# Antibody substitutions against ALG13

The binder covers a loop-rich surface, bordered by strand and helix, on the UDP-N-acetylglucosamine transferase subunit ALG13 of *Cacopsylla melanoneura*. The patch mixes charged side chains, aromatic rings and exposed backbone.

Target sequence: MKIERGATPLFACNLQPWYLKKKTHEIKDFKMALSQVLVTVGTTNFDDLIDKTQSDEVLQILKSKGCKKLIIQFGNGQIEPHVKHNSDDFTVDSYDYKSSLADDIKSSDLVISHAGAGTSLEVLEAGKLLVTVVNESLMDNHQLELAKKFYEQGYSLYCVPNDLPVTLKSLTPTKIKQLKPFPPSSTYKFNDYLENVLGFSQIK

Starting antibody Fv: VH: EVQLQQSGAELVRAGSSVKMSCKASGYTFTDYYSNWVKQRPGQGLEWIGYIRSDNGFTKYNEKFKGKTTLTVDKSSSTAYMQLRSLTSEDSAVYFCARRPAKTTSPGLDYWGQGTTLTVSS VL: DIQMTQTTSSLSASLGDRVTISCRASQDIKDVLNWYQQKPDGTVSLLIYYADELHSGVPSRFSGSGSGTDYSLTISNLEQEDIATYFCQQHYFGPLTFGGGTKLEIK

This is the structural model for those sequences.
């Protein structure tokens, strides 16, 4: 089923690339420091992402991007993060659940998330840089469809766990400037957006 | 000084239930998870599970899921473990032990003195 | 479950000796390996975390080493108070699992 409804006017109106706002008055202060990074898996079991996140390779990439604080929300998985790389210049915190992710999303520069629709939209609506990681062990890949659509529309990147290092390395200043801001939530209804992106139709 | 004071020894009949306690002092109770560990003679140590002191979330070793219930009382800084449907296999020493909620130290850094449970037929 | 194996269940040594206790995991546990001491009165204490980090207040004669699947606890200059059973424990992958213990006795 095609999603040809009106060039998706909810998605097009009032959009401004976030990189244009930076260009006008922050060129001197433009730093590609991802000072705080959140990794989240929601309530899922995604041990592969948790394990990859705490690897020396990923931690070094995050440090090279200016990361000072990494928060790992590990959900219902069996791997609990235990990272030795705590210092005055770099800390790792973790937890299984909080009542809300909102404060951690708001304080982060980058969110690395499982490809859950609710979490992905929450991050994008907060105007935060998003990398979604697809769990290949899932039988139904609606998460992959959503992650691909966000990528095709220029909102975020996605990968599988083994590709996380290369995906993080690709977050250069040029690449980040090319990403589009997500439309404000006041200009659309959540369910209508998901139906358009995933190709579902309410009309029947 | 950090202390985990466990309730006294129990002698109970098979088929019944028991609830034991672990009272914490000398630290901020909600900054730690309460872990429980079983030690049978000659069997070593088995991890039962943990409970978060701040919100009551539990994670159990699958082997003990149906056998145990972990609870906390924040106002008294006390963790509880209930064992149900007791058999002779439940006769053991049960320890509570804390782990920091933060990931900077993965160890069970302080342990209670243990509660001896004897299940009679 | 990750199995933790301490093949030596009992070990005798003299005061002042250097003693090494071995622990093997059934798979790579990424150095998330802890060592505990259980005194004869039943008191349990953390000695080492992250394979080689000394817990606060533990004497420097205790040290840990190893990586991957093979880990060791070393006690240099053995003292009377070191009579205990020593357990390794992994916290990499749930459930947490312990080795069977190594009982250390003084000759």
């Amino acid at each position: 089923m095609k999603i040809e409804r009106g060039a998706t006017p909810l998605f097009a109106c009032n959009l401004q690339p976030w990189y244009l706002k930076k260009k006008t008055h922050e060129i001197k202060d433009f730093k590609m420091a991802l000072s705080q990074v959140l990794v989240t898996v929601g309530t899922t079991n995604f041990d592969d992402l948790i394990d990859k996140t705490q690897s020396d390779e990923v931690l070094q990439i995050l440090k090279s991007k200016g990361c000072k604080k990494l928060i790992i929300q590990f959900g219902n998985g069996q791997i609990e993060p235990h990272v030795k790389h705590n210092s005055d210049d770099f800390t790792v915190d973790s937890y299984d659940y909080k009542s809300s992710l909102a404060d951690d999303i708001k304080s982060s520069d980058l969110v690395i998330s499982h490809a859950g629709a609710g979490t992905s939209l929450e991050v994008l609506e907060a105007g935060k840089l998003l990398v979604t990681v697809v769990n290949e062990s899932l039988m139904d890949n609606h998460q992959l469809e959503l992650a691909k659509k966000f990528y095709e529309q220029g909102y975020s990147l996605y990968c599988v766990p083994n590709d996380l290092p290369v995906t993080l390395k690709s977050l250069t200043p040029t690449k980040i400037k090319q990403l589009k801001p997500f439309p404000p939530s006041s200009t659309y209804k959540f369910n209508d957006y998901l139906e358009n992106v995933l190709g579902f139709s309410q009309i029947k | 000084e950090v202390q985990l004071q466990q309730s006294g020894a129990e002698l109970v009949r098979a088929g019944s239930s028991v609830k034991m306690s672990c009272k914490a002092s000398g630290y901020t109770f909600t900054d730690y998870y309460s872990n429980w560990v079983k030690q049978r003679p000659g069997q070593g140590l088995e991890w039962i599970g943990y409970i978060r002191s701040d919100n009551g979330f539990t994670k159990y070793n699958e082997k003990f899921k149906g056998k145990t219930t972990l609870t906390v009382d924040k106002s008294s800084s006390t963790a509880y473990m209930q064992l149900r449907s007791l058999t002779s296999e439940d006769s053991a020493v049960y320890f509570c032990a804390r782990r920091p909620a933060k990931t900077t130290s993965p160890g069970l850094d302080y342990w209670g003195q243990g509660t001896t449970l004897t299940v009679s037929s | 479950d990750i199995q933790m194996t301490q093949t030596t269940s009992s070990l005798s040594a003299s005061l002042g000796d250097r003693v090494t206790i071995s622990c093997r995991a059934s798979q790579d546990i990424k150095d998330v390996l802890n060592w505990y001491q259980q005194k004869p009165d039943g008191t349990v204490s953390l000695l080492i975390y992250y394979a080689d980090e000394l817990h606060s207040g533990v004497p420097s004669r205790f040290s840990g080493s190893g990586s991957g699947t093979d880990y060791s606890l070393t006690i240099s200059n053995l003292e009377q108070e070191d009579i205990a059973t020593y357990f390794c424990q992994q916290h990499y992958f749930g459930p947490l699992t312990f080795g069977g213990g190594t009982k250390l006795e003084i000759k």

Every structure here, and every gain, loss or tie, is a computational estimate rather than a measurement. Numbering runs sequentially along each chain, not by an antibody scheme. Binder residues are marked heavy or light, and the starting design is the first running best.

## Trial 1: heavy R52Y and light D31S/Y50D/G94T

Heavy R52 forms a salt bridge with target D96. Light D31 grazes target K84, light Y50 lies against target H82, V83 and K84, and light G94 pairs backbones with target Q78. Tighter or looser binding after these substitutions?

Prediction: Neither, really. The running best stands.

Heavy Y52 and light S31 make no lasting contact. However, light D50 hydrogen-bonds to target H82, while light T94 and heavy K59 engage target E80. Gains and losses plausibly cancel.

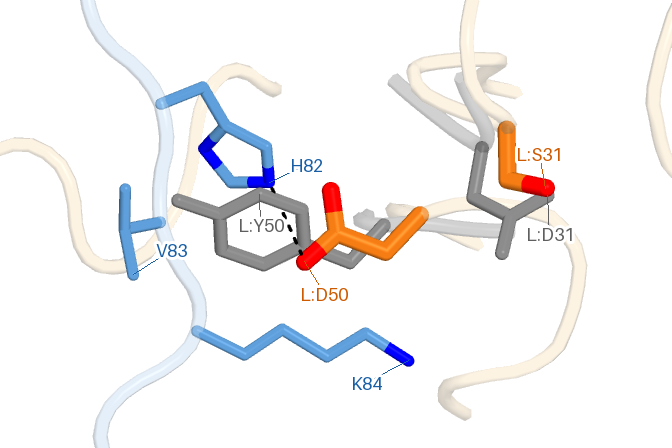
Light Y50D/D31S beside target H82, V83 and K84, with old side chains gray, new ones orange and target residues blue. The close-ups each come from a single predicted structure, whose polar contacts are dashed; the text goes by what most predictions agree on, which may be fewer bonds.

## Trial 2: heavy S53T/F57Y/K102E and light E53T

Heavy F57 rests against target D96 and Y97, and heavy K102 brushes target D93. Heavy S53 and light E53 have no regular partner. Is this variant an improvement or a regression?

Prediction: A large regression.

No reliable bound arrangement emerges, so contacts cannot explain the result. Heavy E102 might repel target D93, but no substitution is tested alone.

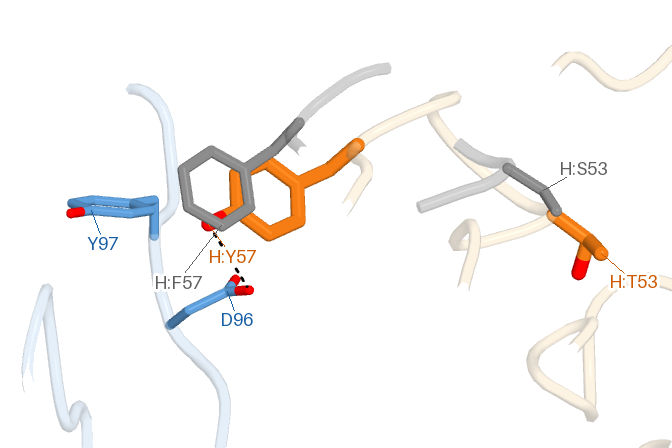
Heavy F57Y/S53T with target D96 and Y97.

## Trial 3: light G94R

Light G94, in CDR-L3, offers only its backbone to target Q78. Would arginine be a step backward?

Prediction: No, a step forward. Light G94R joins the running best.

The backbone pairing survives, while the new side chain lies against target F74 and E80 and hydrogen-bonds to the backbone of target G75 and G77. Arginine's reach and hydrogen-bond donors probably suit this loop's exposed carbonyls.

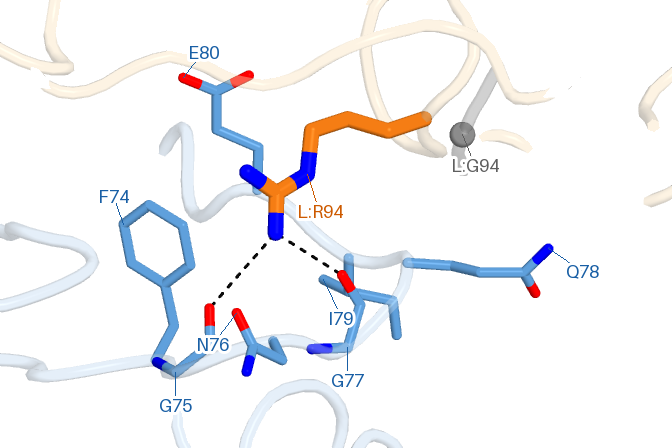
Light G94R beside the target loop from F74 to E80.

## Trial 4: light H91N

Light H91, also in CDR-L3, hydrogen-bonds to target E80 and leans on target H82. Does the asparagine variant bind more tightly than the running best?

Prediction: Yes, it binds more tightly. Light H91N is carried forward.

Light N91 gives up both contacts and bonds to target H82 through its backbone. Heavy T103 gains a backbone pairing with target V83 and contact with target D93. The benefit may come from neighboring loops settling, more than from asparagine itself.

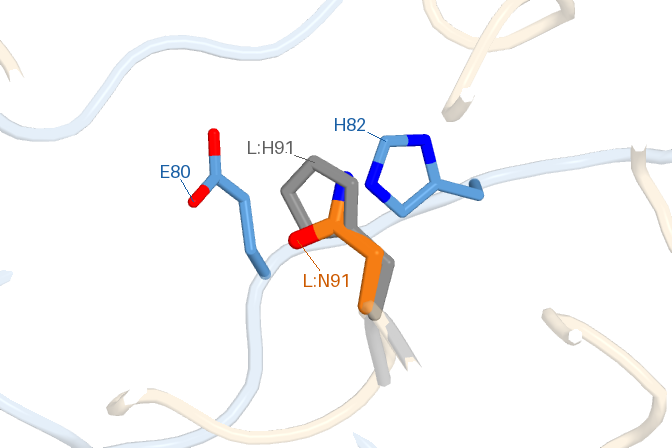
Light H91N with target E80 and H82.

## Trial 5: heavy T103R

Heavy T103, in CDR-H3, nestles among target H82, V92, D93 and S94, hydrogen-bonding with target H82, V83 and V92. Is it true that arginine would leave binding unaffected?

Prediction: No, binding would drop. The running best stays.

Heavy R103 gains a salt bridge with target E80 and a hydrogen bond to target S94, but loses threonine's bonds. A small polar residue seems to fit this recess better than a long charged one.

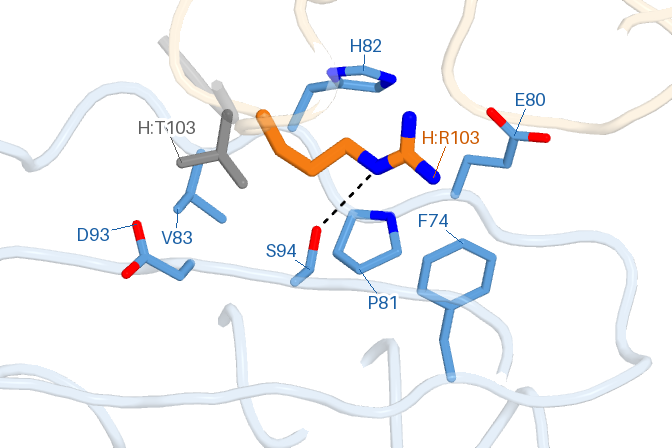
Heavy T103R among target F74, E80, P81, H82, V83, D93 and S94.

## Trial 6: light V32N

Light V32, in CDR-L1, sits against target H82. Is the asparagine variant expected to keep, gain or lose binding?

Prediction: Likely to lose a great deal. The substitution is dropped.

Light N32 hardly reaches target H82, and heavy T103 loses its pairing with target V83. The histidine ring probably needs a nonpolar support here, which an amide supplies poorly.

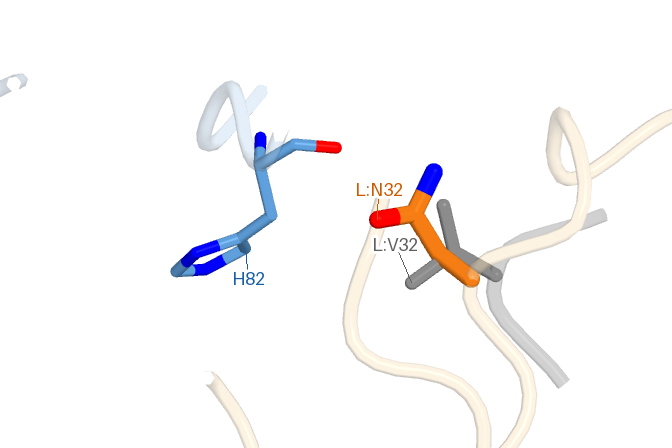
Light V32N beside target H82.

## Trial 7: heavy T103F

Heavy T103 ties CDR-H3 to target H82, V83 and V92 through hydrogen bonds. Tighter or looser binding with phenylalanine?

Prediction: Much looser. Threonine stays.

The ring touches target P81, H82 and S94 but makes none of those bonds. As with arginine, bulk probably keeps the loop from approaching the target's backbone, and phenylalanine has no polar group to compensate.

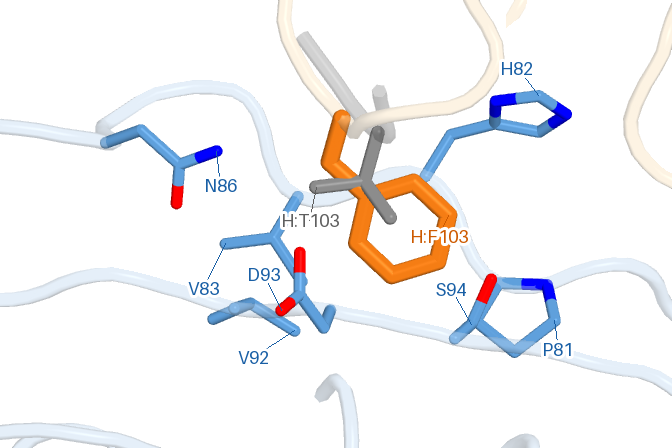
Heavy T103F among target P81, H82, V83, N86, V92, D93 and S94.

## Trial 8: heavy R52F/R99K/T103K and light N91P

Heavy R52 and R99 form salt bridges with target D96 and E80, respectively. Heavy T103 fills its recess, and light N91 bonds to target H82. Is this variant an improvement or a regression?

Prediction: A regression, so none of it is kept.

Heavy K99 preserves its salt bridge, but heavy F52 trades its own for contact with target Y95. Heavy K103 shifts toward target T91, V92 and D93, and light P91 only skims target E80. Weaker engagement of target H82 may contribute, though the substitutions cannot be separated.

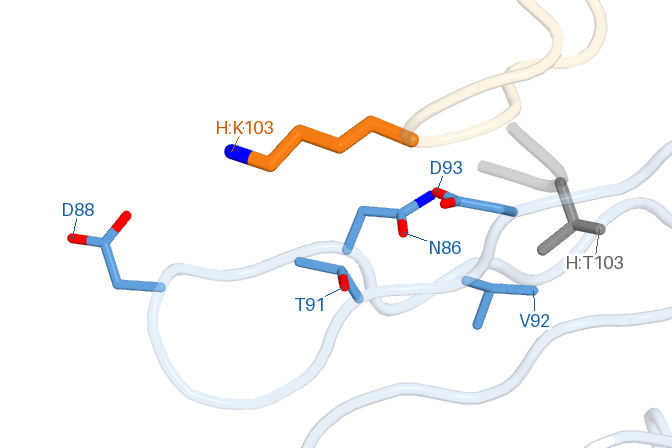
Heavy T103K with target N86, D88, T91, V92 and D93, the old binder superimposed on the new pose.

## Trial 9: heavy R52N/N55F/T104L and light E53Q

Heavy R52 pairs with target D96, heavy N55 grazes target Y97, and heavy T104 touches target H85. Light E53 contacts target K84 and H85. Would these substitutions be a step backward?

Prediction: Yes, binding worsens. The running best is unchanged.

Heavy N52 hydrogen-bonds to target D96, heavy F55 spreads over target Y97 to S99, and heavy L104 meets target H82, V83 and V92. Yet heavy T103 loses its bonds to target V83 and V92, and light Q53 retains little contact. Added packing may not repay the lost polar interactions.

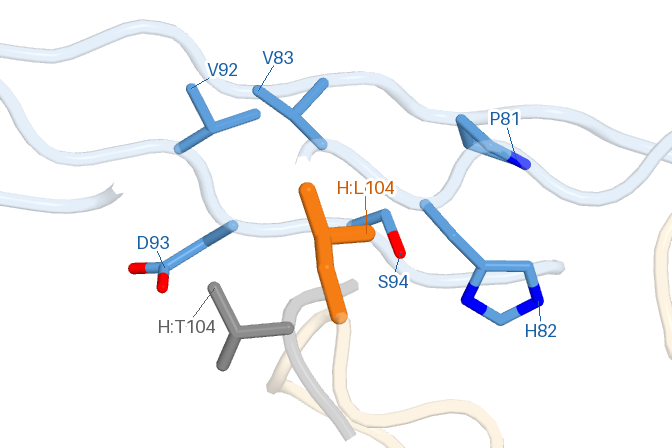
Heavy T104L with target P81, H82, V83, V92, D93 and S94, the old binder overlaid on the new pose.

## Trial 10: light R94G

Light R94 touches target F74 and bonds to the backbone of target G77 and Q78. Does the glycine variant bind more tightly than the running best?

Prediction: No; binding is weaker. Arginine remains.

Only the pairing with target Q78 survives at this position, and light Y92 loses bonds to target Q54 and E80. The reversal supports the inference that arginine's side chain secures this loop.

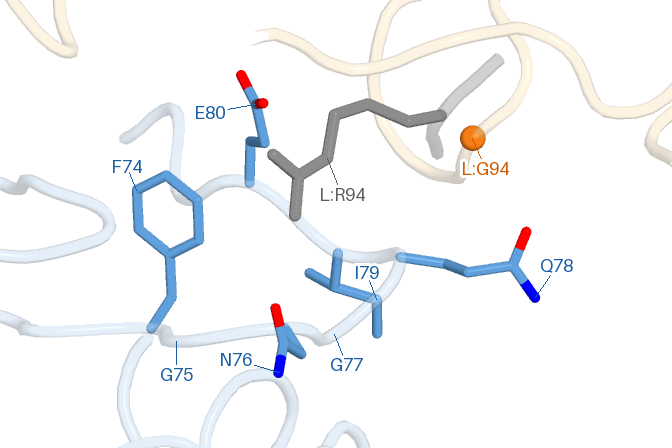
Light R94G beside target residues F74 through E80.

## Trial 11: heavy Y33L

Heavy Y33, in CDR-H1, makes only glancing contact with target E80. Is it true that leucine would leave binding unaffected?

Prediction: No, binding would drop. Tyrosine is retained.

Heavy L33 has no lasting target contact, and heavy T103 loses its bonds to target V83 and V92. The direct contact explains little; the ring may help position neighboring loops.

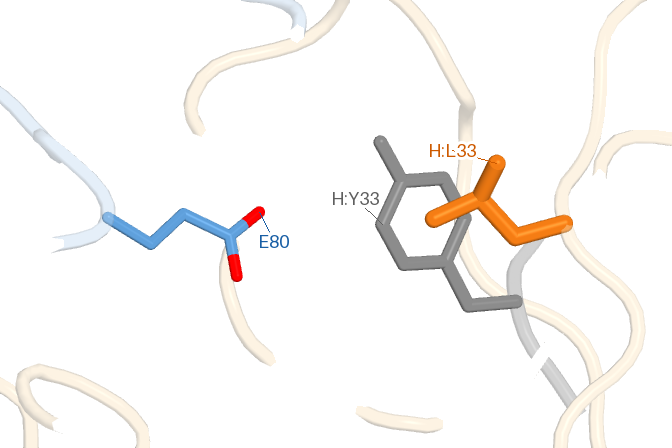
Heavy Y33L near target E80.

## Trial 12: light V32W/Y50V/N91L/F93L

Light V32 and N91 meet target H82, light Y50 covers target H82, V83 and K84, and light F93 touches target I79. Is this variant expected to keep, gain or lose binding?

Prediction: Likely to lose binding. It is set aside.

Light W32 reaches target H82 and V83, light L91 keeps the backbone bond, and light L93 touches target Q78 and I79. Light V50, however, reaches only target K84, whose salt bridge with light D52 disappears. Thinner coverage of this stretch is one possible cause.

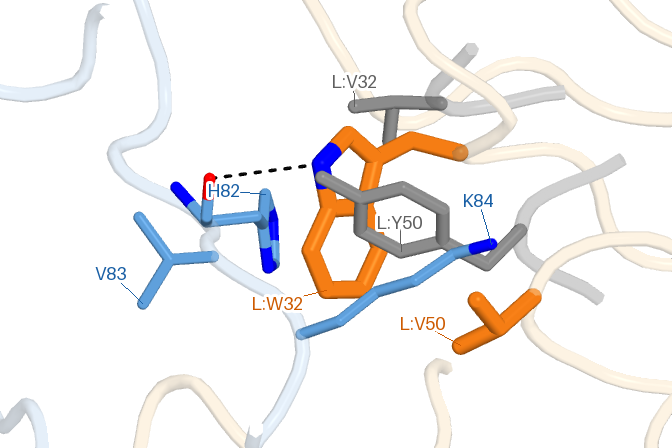
Light Y50V/V32W with target H82, V83 and K84.

## Trial 13: heavy T30N/T103R/T104S and light N91H

Heavy T30 has no regular partner, heavy T103 occupies its recess, heavy T104 touches target H85, and light N91 bonds to target H82. Tighter or looser binding after these substitutions?

Prediction: Looser. The running best holds.

Heavy N30 stays out of contact. Heavy R103 moves toward target N86 and D93, while heavy S104 takes over bonds to target H82 and V92. Light H91 engages target E80 and H82. Arginine at heavy 103 is a suspect, since it also lowers predicted binding alone.

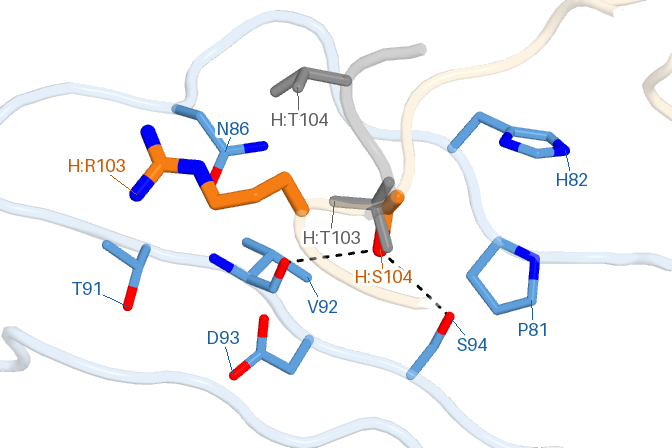
Heavy T103R/T104S among target P81, H82, N86, T91, V92, D93 and S94.

## Trial 14: light R94W

Light R94 reaches target F74 and the backbone of target G77 while pairing with target Q78. Is tryptophan an improvement or a regression?

Prediction: A large regression. Arginine stays.

Light W94 keeps the pairing and leans on target Q78 and E80, but loses target F74 and G77. Since glycine costs less, the rigid ring probably obstructs the fit as well as removing useful contacts.

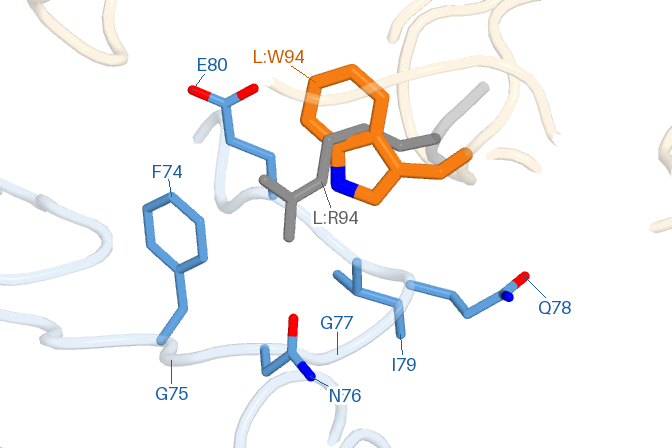
Light R94W beside the target segment F74 to E80.

## Trial 15: heavy R52N/R99K and light Y50F/N91H

Heavy R52 and R99 pair with target D96 and E80, respectively. Light Y50 covers target H82 to K84, with bonds to their backbone, and light N91 bonds to target H82. Would these substitutions be a step backward?

Prediction: No, a step forward. All are carried into the running best.

Heavy N52 hydrogen-bonds to target D96, and heavy Y33 gains contact with target F74 and D96. Heavy K99 keeps its salt bridge and adds a bond to target H82, which light H91 also presses against. Light F50 retains the packing without the hydroxyl's bonds. Shorter heavy-chain side chains may allow a closer approach, but no single substitution can take the credit.

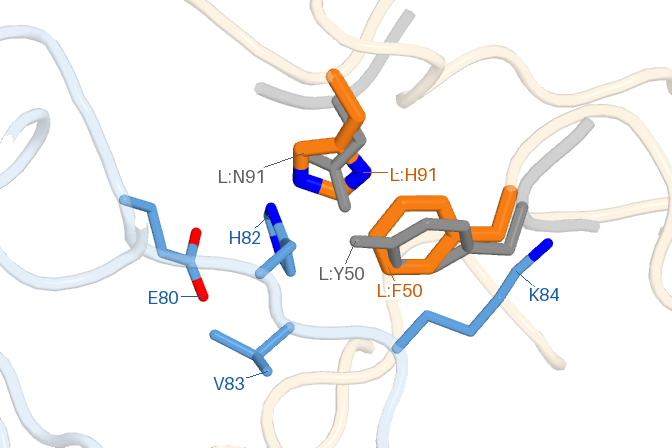
Light Y50F/N91H with target E80, H82, V83 and K84.

## What the target wants

The overall best, from trial 15, is predicted to bind far better than the start. It carries heavy R52N/R99K and light Y50F/G94R, with light 91 back at histidine.

Final sequence: VH: EVQLQQSGAELVRAGSSVKMSCKASGYTFTDYYSNWVKQRPGQGLEWIGYINSDNGFTKYNEKFKGKTTLTVDKSSSTAYMQLRSLTSEDSAVYFCARKPAKTTSPGLDYWGQGTTLTVSS VL: DIQMTQTTSSLSASLGDRVTISCRASQDIKDVLNWYQQKPDGTVSLLIYFADELHSGVPSRFSGSGSGTDYSLTISNLEQEDIATYFCQQHYFRPLTFGGGTKLEIK

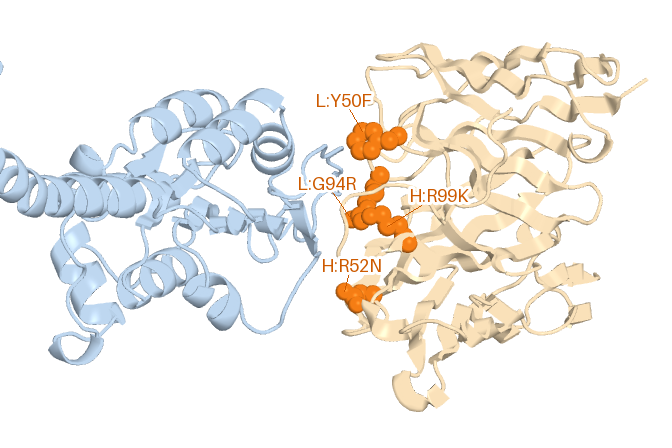
The final complex, with the target pale blue, the binder pale orange and side chains differing from the start as orange spheres.

The predictions favor enclosing target H82 with nonpolar and ring-shaped side chains: light V32, F50 and H91, and heavy P106. Around this center they favor complementary charges, with heavy K99 and light R94 at target E80, light D52 and E53 at target K84, and light K30 at target D51. Target D96 accepts neutral hydrogen-bond donors from heavy Y33, Y50 and N52.

They also favor reaching the target's backbone, with a long, flexible donor at light 94 and small polar residues in CDR-H3. In the final model, heavy T104 makes the bonds to target V83 and V92 previously made by heavy T103.

The predictions argue against bulk at heavy 103, glycine or tryptophan at light 94, asparagine at light 32, and leucine in place of the ring at heavy 33.